The target was an ATP-dependent DNA ligase family profile domain-containing protein from Micrococcaceae, and the binder was an antibody Fv made of a VH and a VL chain. The site posed a mixed chemical problem. Its helices and loops set acidic and basic side chains close beside small greasy patches and prolines, so a binder had to pair charges and fill hydrophobic ground within one compact surface. Structures and effects alike were worked out by computation from the modelled interface; nothing was measured in the laboratory.

Target sequence: MKWDGFRTVCLVGTGGVSLMSRQNKDLGRYFPDLVVAAAEQIPPGCVVDGEAVIWSGGRLDFDALQRRLVTSKAALPALVRELPASFVAFDVLAVAGHDTRMVPLSERRALLEELARDWSAPLTSPP

Starting binder, VH and VL: VH: QVQLQESGPGLVAPSQSLSITCTVSGFSLTDRSVNWVRQPPGKGLEWLGMIRHDGETYYNSALKSRLSISKDNSKSQVFLKMNSLHTDDTARYYCARRKHFSMKYWGQGTTVTVSS VL: DIVLTQSPASLSASVGETVTITCRASGNIIKTLAWYQQKQGKSPQLLVYYISSLADGVPSRFSGSGSGTQYSLKINSLQPDDFGSYYCQHRSEGLTTFGGGTKLEIK

Here is the predicted structure of the unmutated complex.
């Protein structure tokens, strides 16, 4: 898959979850479904690189994803239920508070795969 | 609160099959995996296998020909079956749930004695 | 398959001493190494995960370290409550392996 989502860095800390865009904007208020899932399923001290996506009609739906950004606070819960988002993880940038960016890619992939082995929707990690 | 509890037969004859049930509460089996670990008397811990939320299973390679793990999500139960028992299979059997990379939540375990 | 060899198999030490337990892997492992404490008659308890991160409620006198094939658990200033068995654990590709254990006896 390519360019059908928002590239997003998920930072899980003791103070909560941040979903940071490429432009360093926090998307968390638009993706409460992803924030809740990350808080529950990703350990504090981890930073995970991936994409926020929405599936609709068996395809990635970028327009549905963009609707999140323009939907009112009052209407957002219904949109989340109708068109749930997913987070597709590609890399791990920190684990247990330790920066992993200097760790070889193969080792980072192995760490991500073990981290993700118990994940359930909306968190995923493709092979 | 996350809880796991094992129940098993206590005493089983050699060459027969062992069946143990792990009943869980405080989480859904559709959300989390469950692991099985055993400990022979006076010896160390041995991982047996696990079952994921989606039903995929992983087994200790040395034992996998004799092991089967299954579950019933609606009853919050995970089942361990082991065939062709030996006296060496005498152990305390635990179910456990991971948090992150490691098993944080453990049952009390149930003792199974394999003896004629 | 990775084998974890712990040493020593058993160890006696006095309250207040510092002890180190080692775990050697048969090949390089990823950073998923954990340590468990098991007191007699009880279920195992997680002490350390990701090599050096303490589980909730674990006193700072416990510390884990290591890389490659060599890993250690250090217990500073032993307390009476620290006796029992200790196990290292590694997980990769969905498979879990425990070390053989170290029995720590106080005094």

Residues are numbered sequentially along each chain, not by an antibody scheme. In the starting model, VH R32 and VL K31 paired with the target's E40 and E107, VL R91 paired with E114, and VH F101 and VL Y50 covered hydrophobic ground around V95.

Candidate 1: VL Y50W/G94P

Given VL Y50W/G94P, the model expected binding that was greatly diminished, and the starting design was kept. Y50, in CDR-L2, had rested against the target's V95, A96 and H98; G94, in CDR-L3, had made a hydrogen bond to E114 through its own backbone. The altered binder could not be placed reliably, so there were no new contacts to read. Tryptophan's bulk or proline's rigid ring may have been at fault, but the pair was not separated.

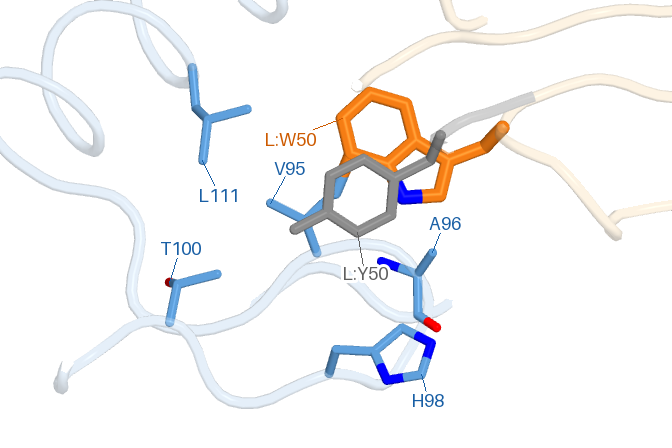
VL Y50W near the target's V95, A96, H98, T100 and L111, with the old side chain gray, the new one orange and the target blue. The close-ups each come from a single predicted structure, whose polar contacts are dashed; the discussion ignores those that don't recur across predictions.

Candidate 2: VH H100Y/VL S52D

In this binder, VH H100Y/VL S52D was predicted to boost binding by a large margin, and both substitutions were carried forward. H100, in CDR-H3, had lain against the target's P43 and P44; Y100 covered those prolines and I42 as well. In CDR-L2, S52 had made little contact with H98, whereas D52 formed a hydrogen bond to it. VL I30 and Y50 also gained contact with L111. A broader aromatic surface and a new polar partner plausibly both helped, though this candidate could not divide the credit.

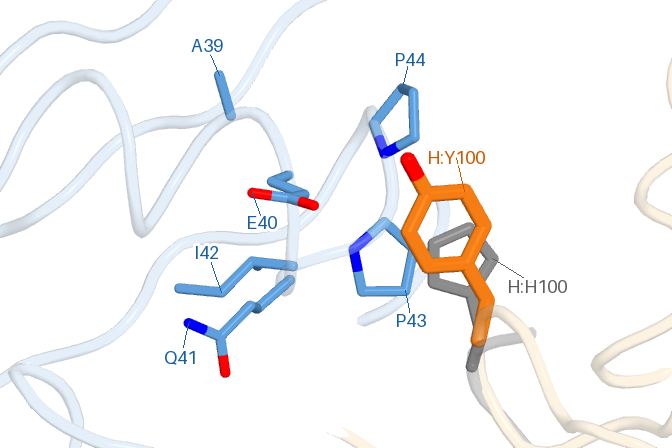
VH H100Y near the target's A39, E40, Q41, I42, P43 and P44.

Candidate 3: VH R52W/VL S92H

VH R52W/VL S92H was flagged for a possible affinity loss, a large one in the prediction, so the best design so far stood. In CDR-H2, R52 had hydrogen-bonded to the backbone of the target's R117; W52 only lay against that residue. H92, in CDR-L3, made no more than glancing contacts, as S92 had. The binder shifted, and VH D54 and E56 gained salt bridges with R117, while VH D31 and S33 lost hydrogen bonds to S120 and D118. Losing a polar anchor probably mattered, although the two substitutions came together.

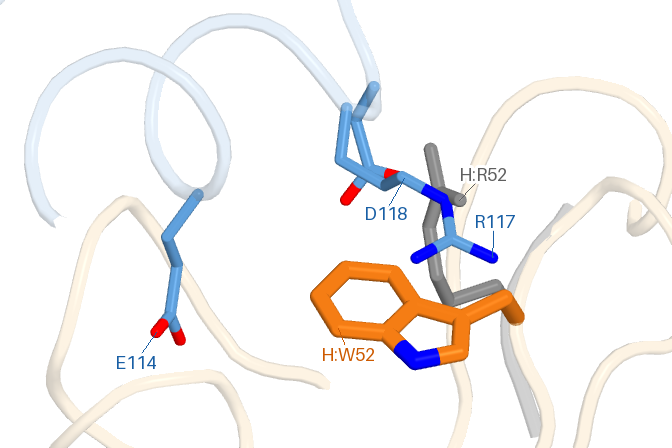
VH R52W near the target's E114, R117 and D118, with the old binder laid onto the new pose.

Candidate 4: VH F101R/VL R91Y

The predicted consequence of VH F101R/VL R91Y was much weaker binding, and neither substitution was kept. F101, in CDR-H3, had nestled among the target's P43, V95, E114 and L115. R101 instead met Q41 and P43 and hydrogen-bonded to the backbone of L115. In CDR-L3, R91 had formed a salt bridge with E114; Y91 lay against D118 without one. The pose moved, and VH K99 gained a salt bridge with E40. The likely cost was an aromatic contact and a charge pair lost together, but their shares remain unknown.

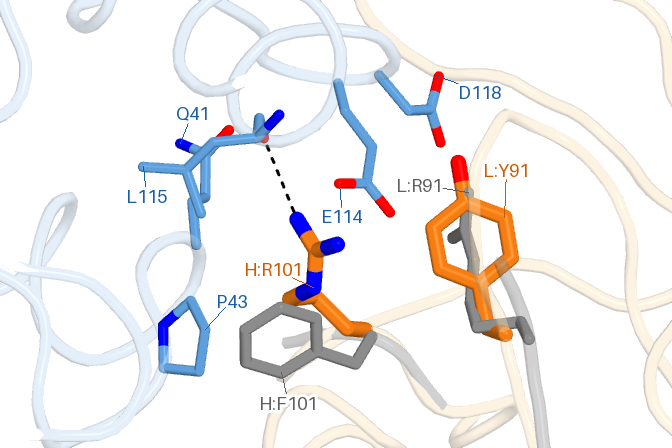
VH F101R and VL R91Y near the target's Q41, P43, E114, L115 and D118, with the old binder laid onto the new pose.

Candidate 5: VH T57K

After VH T57K, the binder was predicted to show parity in affinity with the best design so far, which was left unchanged. Residue 57 sits in CDR-H2, but neither threonine nor lysine held a steady contact with the target. That lack of contact probably explains why even an added positive charge had little effect.

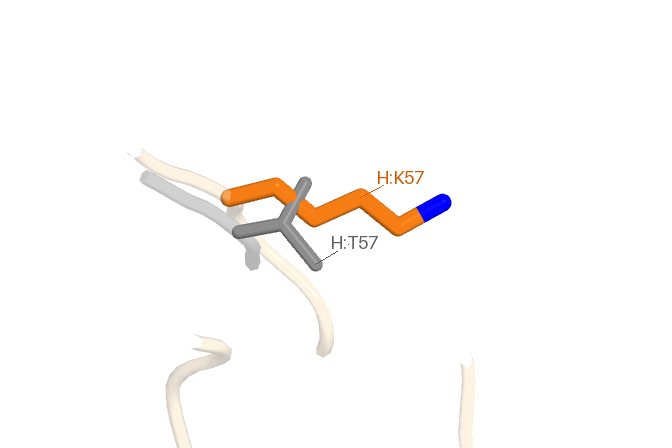
VH T57K, with no target residue close enough to be drawn.

Candidate 6: VH Y100I

With VH Y100I, the binder was predicted to bind the target less readily than the best design so far, so Y100 stayed. This tested the CDR-H3 tyrosine alone. Y100 had spread across the target's I42, P43 and P44, while I100 touched only P43. VH D31 also lost its backbone hydrogen bond to S120, and VL Y50 its contact with L111. Isoleucine is greasy but lacks a flat aromatic ring, which may be why it covered the prolines less fully.

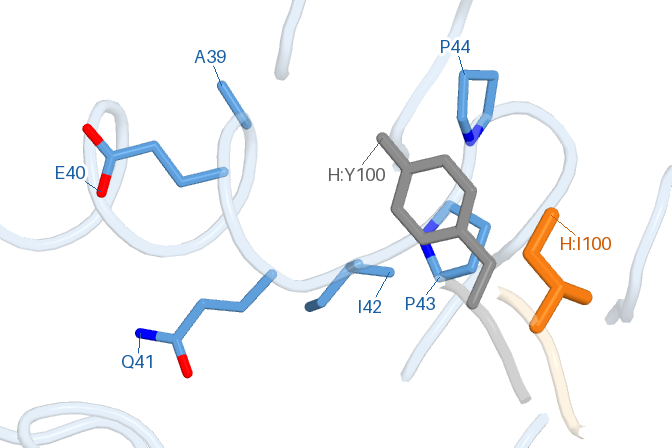
VH Y100I near the target's A39, E40, Q41, I42, P43 and P44.

Candidate 7: VL K31L

Given VL K31L, the model expected binding that was about unaltered, and K31 was retained. In CDR-L1, K31 had formed a salt bridge with the target's E107. L31 gave that up and settled against V95, H98 and L111. VL Y50 gained a backbone hydrogen bond to H98, while VH F101 lost contact with V95 and E114 but kept L115. Hydrophobic contact seems to have roughly paid for the missing charge pair.

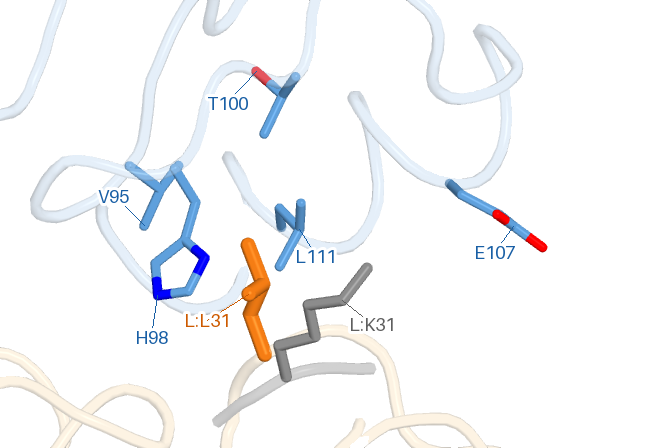
VL K31L near the target's V95, H98, T100, E107 and L111.

Candidate 8: VL D52G

In this binder, VL D52G was predicted to reduce binding, so D52 was kept. The substitution tested the CDR-L2 aspartate by itself. D52 had made a hydrogen bond to the target's H98 and lain against it; G52, with no side chain, held no steady contact. VL Y50 also lost its contact with L111. The simplest inference is that the polar link to H98 was worth having.

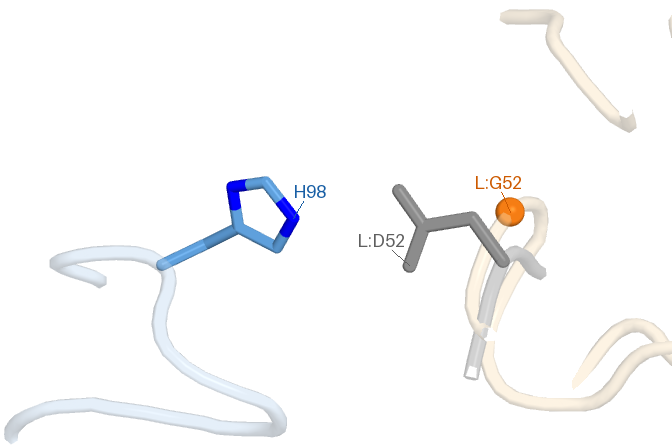
VL D52G near the target's H98.

Candidate 9: VH S33I

VH S33I was flagged for a possible affinity loss, predicted to be large, and S33 remained in place. In CDR-H1, S33 had hydrogen-bonded to the target's D118. I33 still lay against D118 but could not form that bond with its hydrocarbon side chain. Contacts from VH M50 to R117 and from VL I30 to L111 disappeared too. A greasy group facing an acidic one is a poor exchange for a hydrogen bond, which probably accounts for much of the loss.

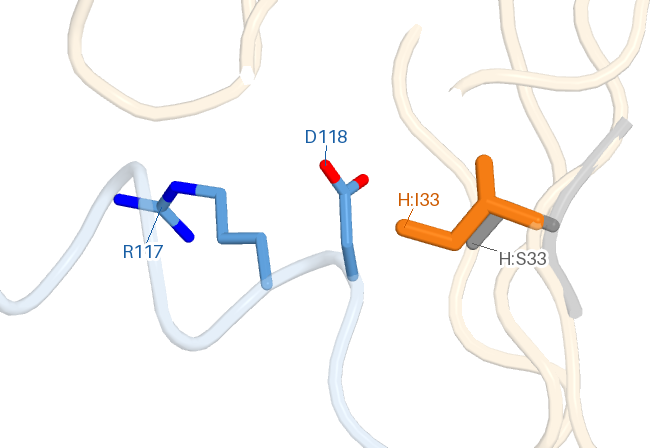
VH S33I near the target's R117 and D118.

Candidate 10: VH F101L

The predicted consequence of VH F101L was preserved binding, about level with the best design so far, which kept F101. The CDR-H3 phenylalanine had touched the target's P43, V95, E114 and L115; L101 kept only L115. So much lost contact might have been expected to cost more, and the contacts do not explain why it did not. One possibility is that the hydrophobic touch on L115 was the part that counted.

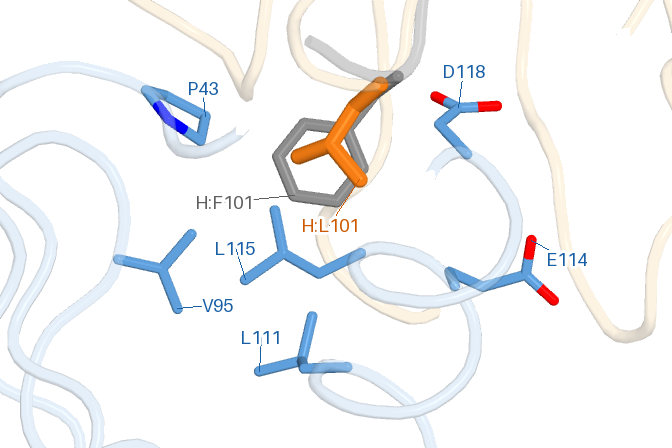
VH F101L near the target's P43, V95, L111, E114, L115 and D118.

Candidate 11: VL G94D

After VL G94D, the binder was predicted to show a loss in affinity relative to the best design so far, and G94 was kept. In CDR-L3, G94 had offered a backbone hydrogen bond to the target's E114. D94 lost it but gained a salt bridge with R117. Elsewhere, VH D31 lost its backbone hydrogen bond to S120, and VH H53 its hydrogen bond to the backbone of W119. The new charge pair apparently did not repay these losses.

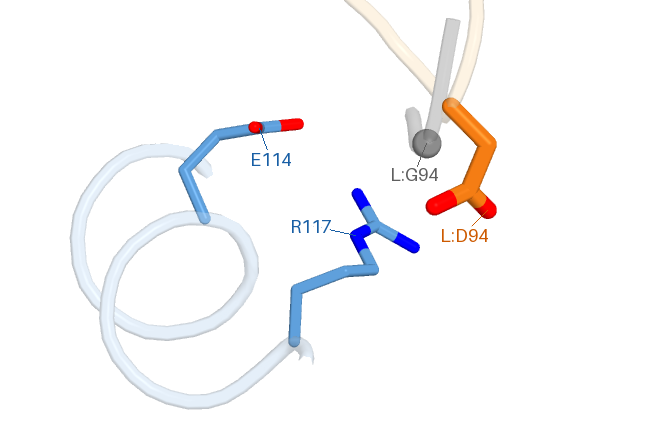
VL G94D near the target's E114 and R117.

Candidate 12: VL G94A

With VL G94A, the binder was predicted to bind the target less readily, so glycine stayed again. A94 preserved the backbone hydrogen bond to the target's E114 and added contact with R117. However, VH Y58, in CDR-H2, lost its hydrogen bond to R117. Even a single methyl group may have taken up room needed around that arginine, though the contacts only hint at this.

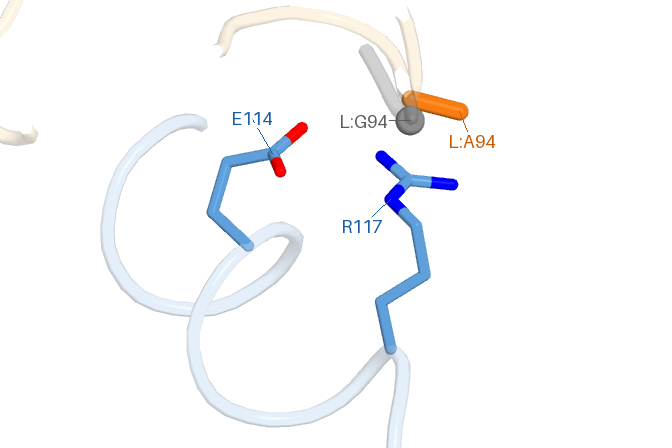
VL G94A near the target's E114 and R117.

Candidate 13: VL K31Y

Given VL K31Y, the model expected diminished binding, and K31 was retained. Like leucine at this CDR-L1 position, Y31 gave up the salt bridge with the target's E107 for hydrophobic ground, here V95 and L111, along with T100. Unlike with leucine, VH F101 lost L115 as well as V95 and E114. Tyrosine's greater size may have disturbed the neighboring CDR-H3 contact.

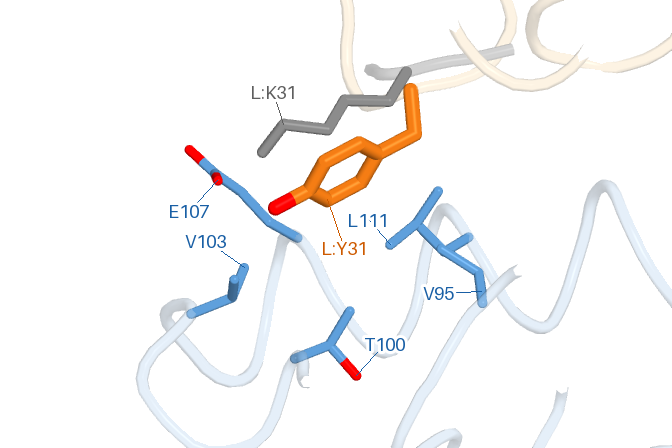
VL K31Y near the target's V95, T100, V103, E107 and L111.

Candidate 14: VL G94I

In this binder, VL G94I was predicted to reduce binding by a large margin, and G94 was kept. I94 lost the backbone hydrogen bond to the target's E114 and made only light contact with E114 and R117. VH Y58 lost its hydrogen bond to R117, and VL K31 its salt bridge with E107. A bulky, greasy side chain seems ill suited to this tight, charged corner.

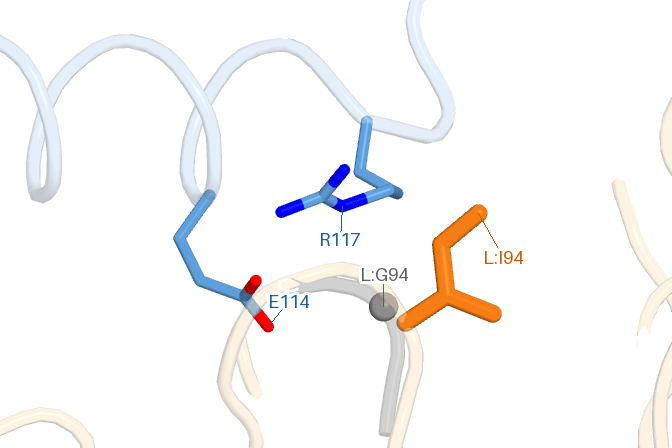
VL G94I near the target's E114 and R117.

Candidate 15: VH S33N

VH S33N was flagged for a possible affinity gain, and this predicted improvement was carried forward. S33 had hydrogen-bonded to the target's D118; N33 bonded instead to the backbone of R117. VL R91 gained a hydrogen bond to the backbone of E114, but VH R98 lost its salt bridge with D118, and VH F101 its contact with E114. The longer polar side chain probably helped by reaching the backbone, though the mixed changes leave some doubt.

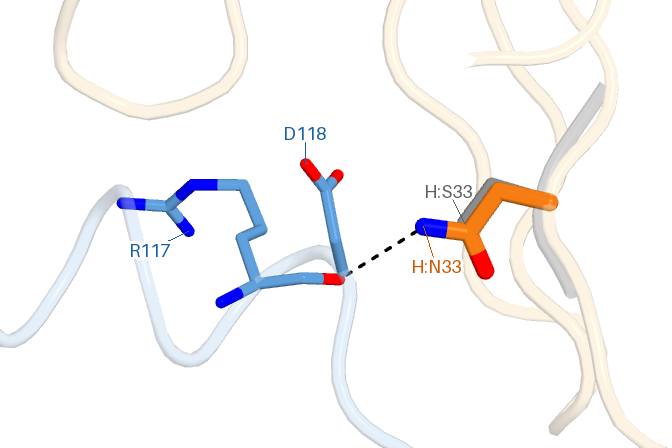
VH S33N near the target's R117 and D118.

Candidate 16: VL Y50F

The predicted consequence of VL Y50F was strengthened binding, and F50 was carried forward. In CDR-L2, Y50 had touched the target's V95, A96, H98 and L111. F50 kept A96 and moved onto P43, C46 and L115. VH F101 regained E114 but lost P43 and V95, and VH R98 lost D118. Without a hydroxyl group, phenylalanine probably suited this greasy pocket better.

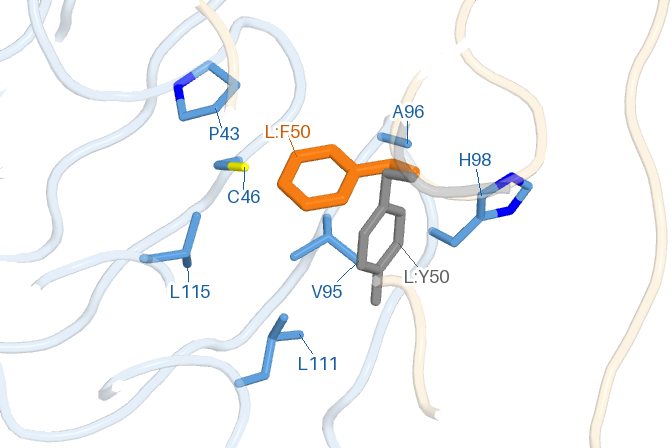
VL Y50F near the target's P43, C46, V95, A96, H98, L111 and L115.

The overall best design combined VH S33N/H100Y with VL Y50F/S52D, and was predicted to bind far better than the start.

Final binder, VH and VL: VH: QVQLQESGPGLVAPSQSLSITCTVSGFSLTDRNVNWVRQPPGKGLEWLGMIRHDGETYYNSALKSRLSISKDNSKSQVFLKMNSLHTDDTARYYCARRKYFSMKYWGQGTTVTVSS VL: DIVLTQSPASLSASVGETVTITCRASGNIIKTLAWYQQKQGKSPQLLVYFIDSLADGVPSRFSGSGSGTQYSLKINSLQPDDFGSYYCQHRSEGLTTFGGGTKLEIK

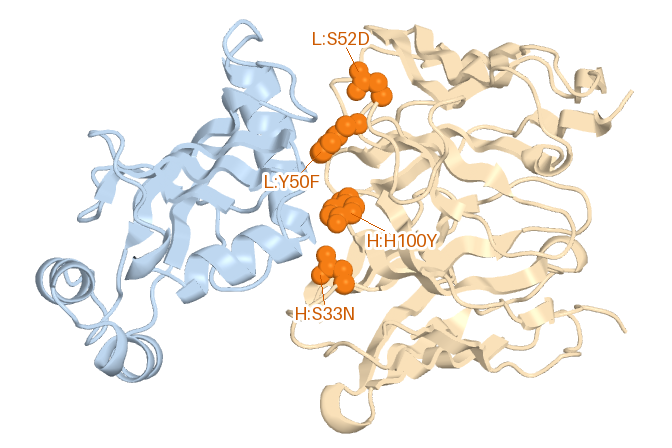
The whole final complex, with the target pale blue, the binder pale orange and the side chains that differ from the start shown as orange spheres.

What this target wants from a binder

The predictions favor aromatic side chains over the target's prolines and greasy patch. VH position 100 favored tyrosine over isoleucine, and VL position 50 favored phenylalanine over tyrosine. Tryptophan at VL 50 was tried only alongside G94P, so its own effect is unknown. VH 101 accepted phenylalanine or leucine; arginine there failed only in company with VL R91Y.

Polar groups have clear places too. VH 33 favored asparagine over serine and disfavored isoleucine, while aspartate at VL 52 was preferred to glycine and bonded to the target's H98. In the final model, VH R32 paired with E40, VH R52 bonded to the backbone of R117 and W119, and VL R91 paired with E114 and D118. Keeping both R52 and R91 is prudent, though each was replaced only as part of a pair.

VL 94 is best left as glycine: alanine, aspartate and isoleucine were all predicted to be worse, and proline failed in combination. VL 31 tolerated lysine or leucine but not tyrosine as well, and VH 57 appears free to vary. Above all, the predictions advise against bulk beside E114 and R117, and against giving up a hydrogen bond at VH 33 for a greasy contact.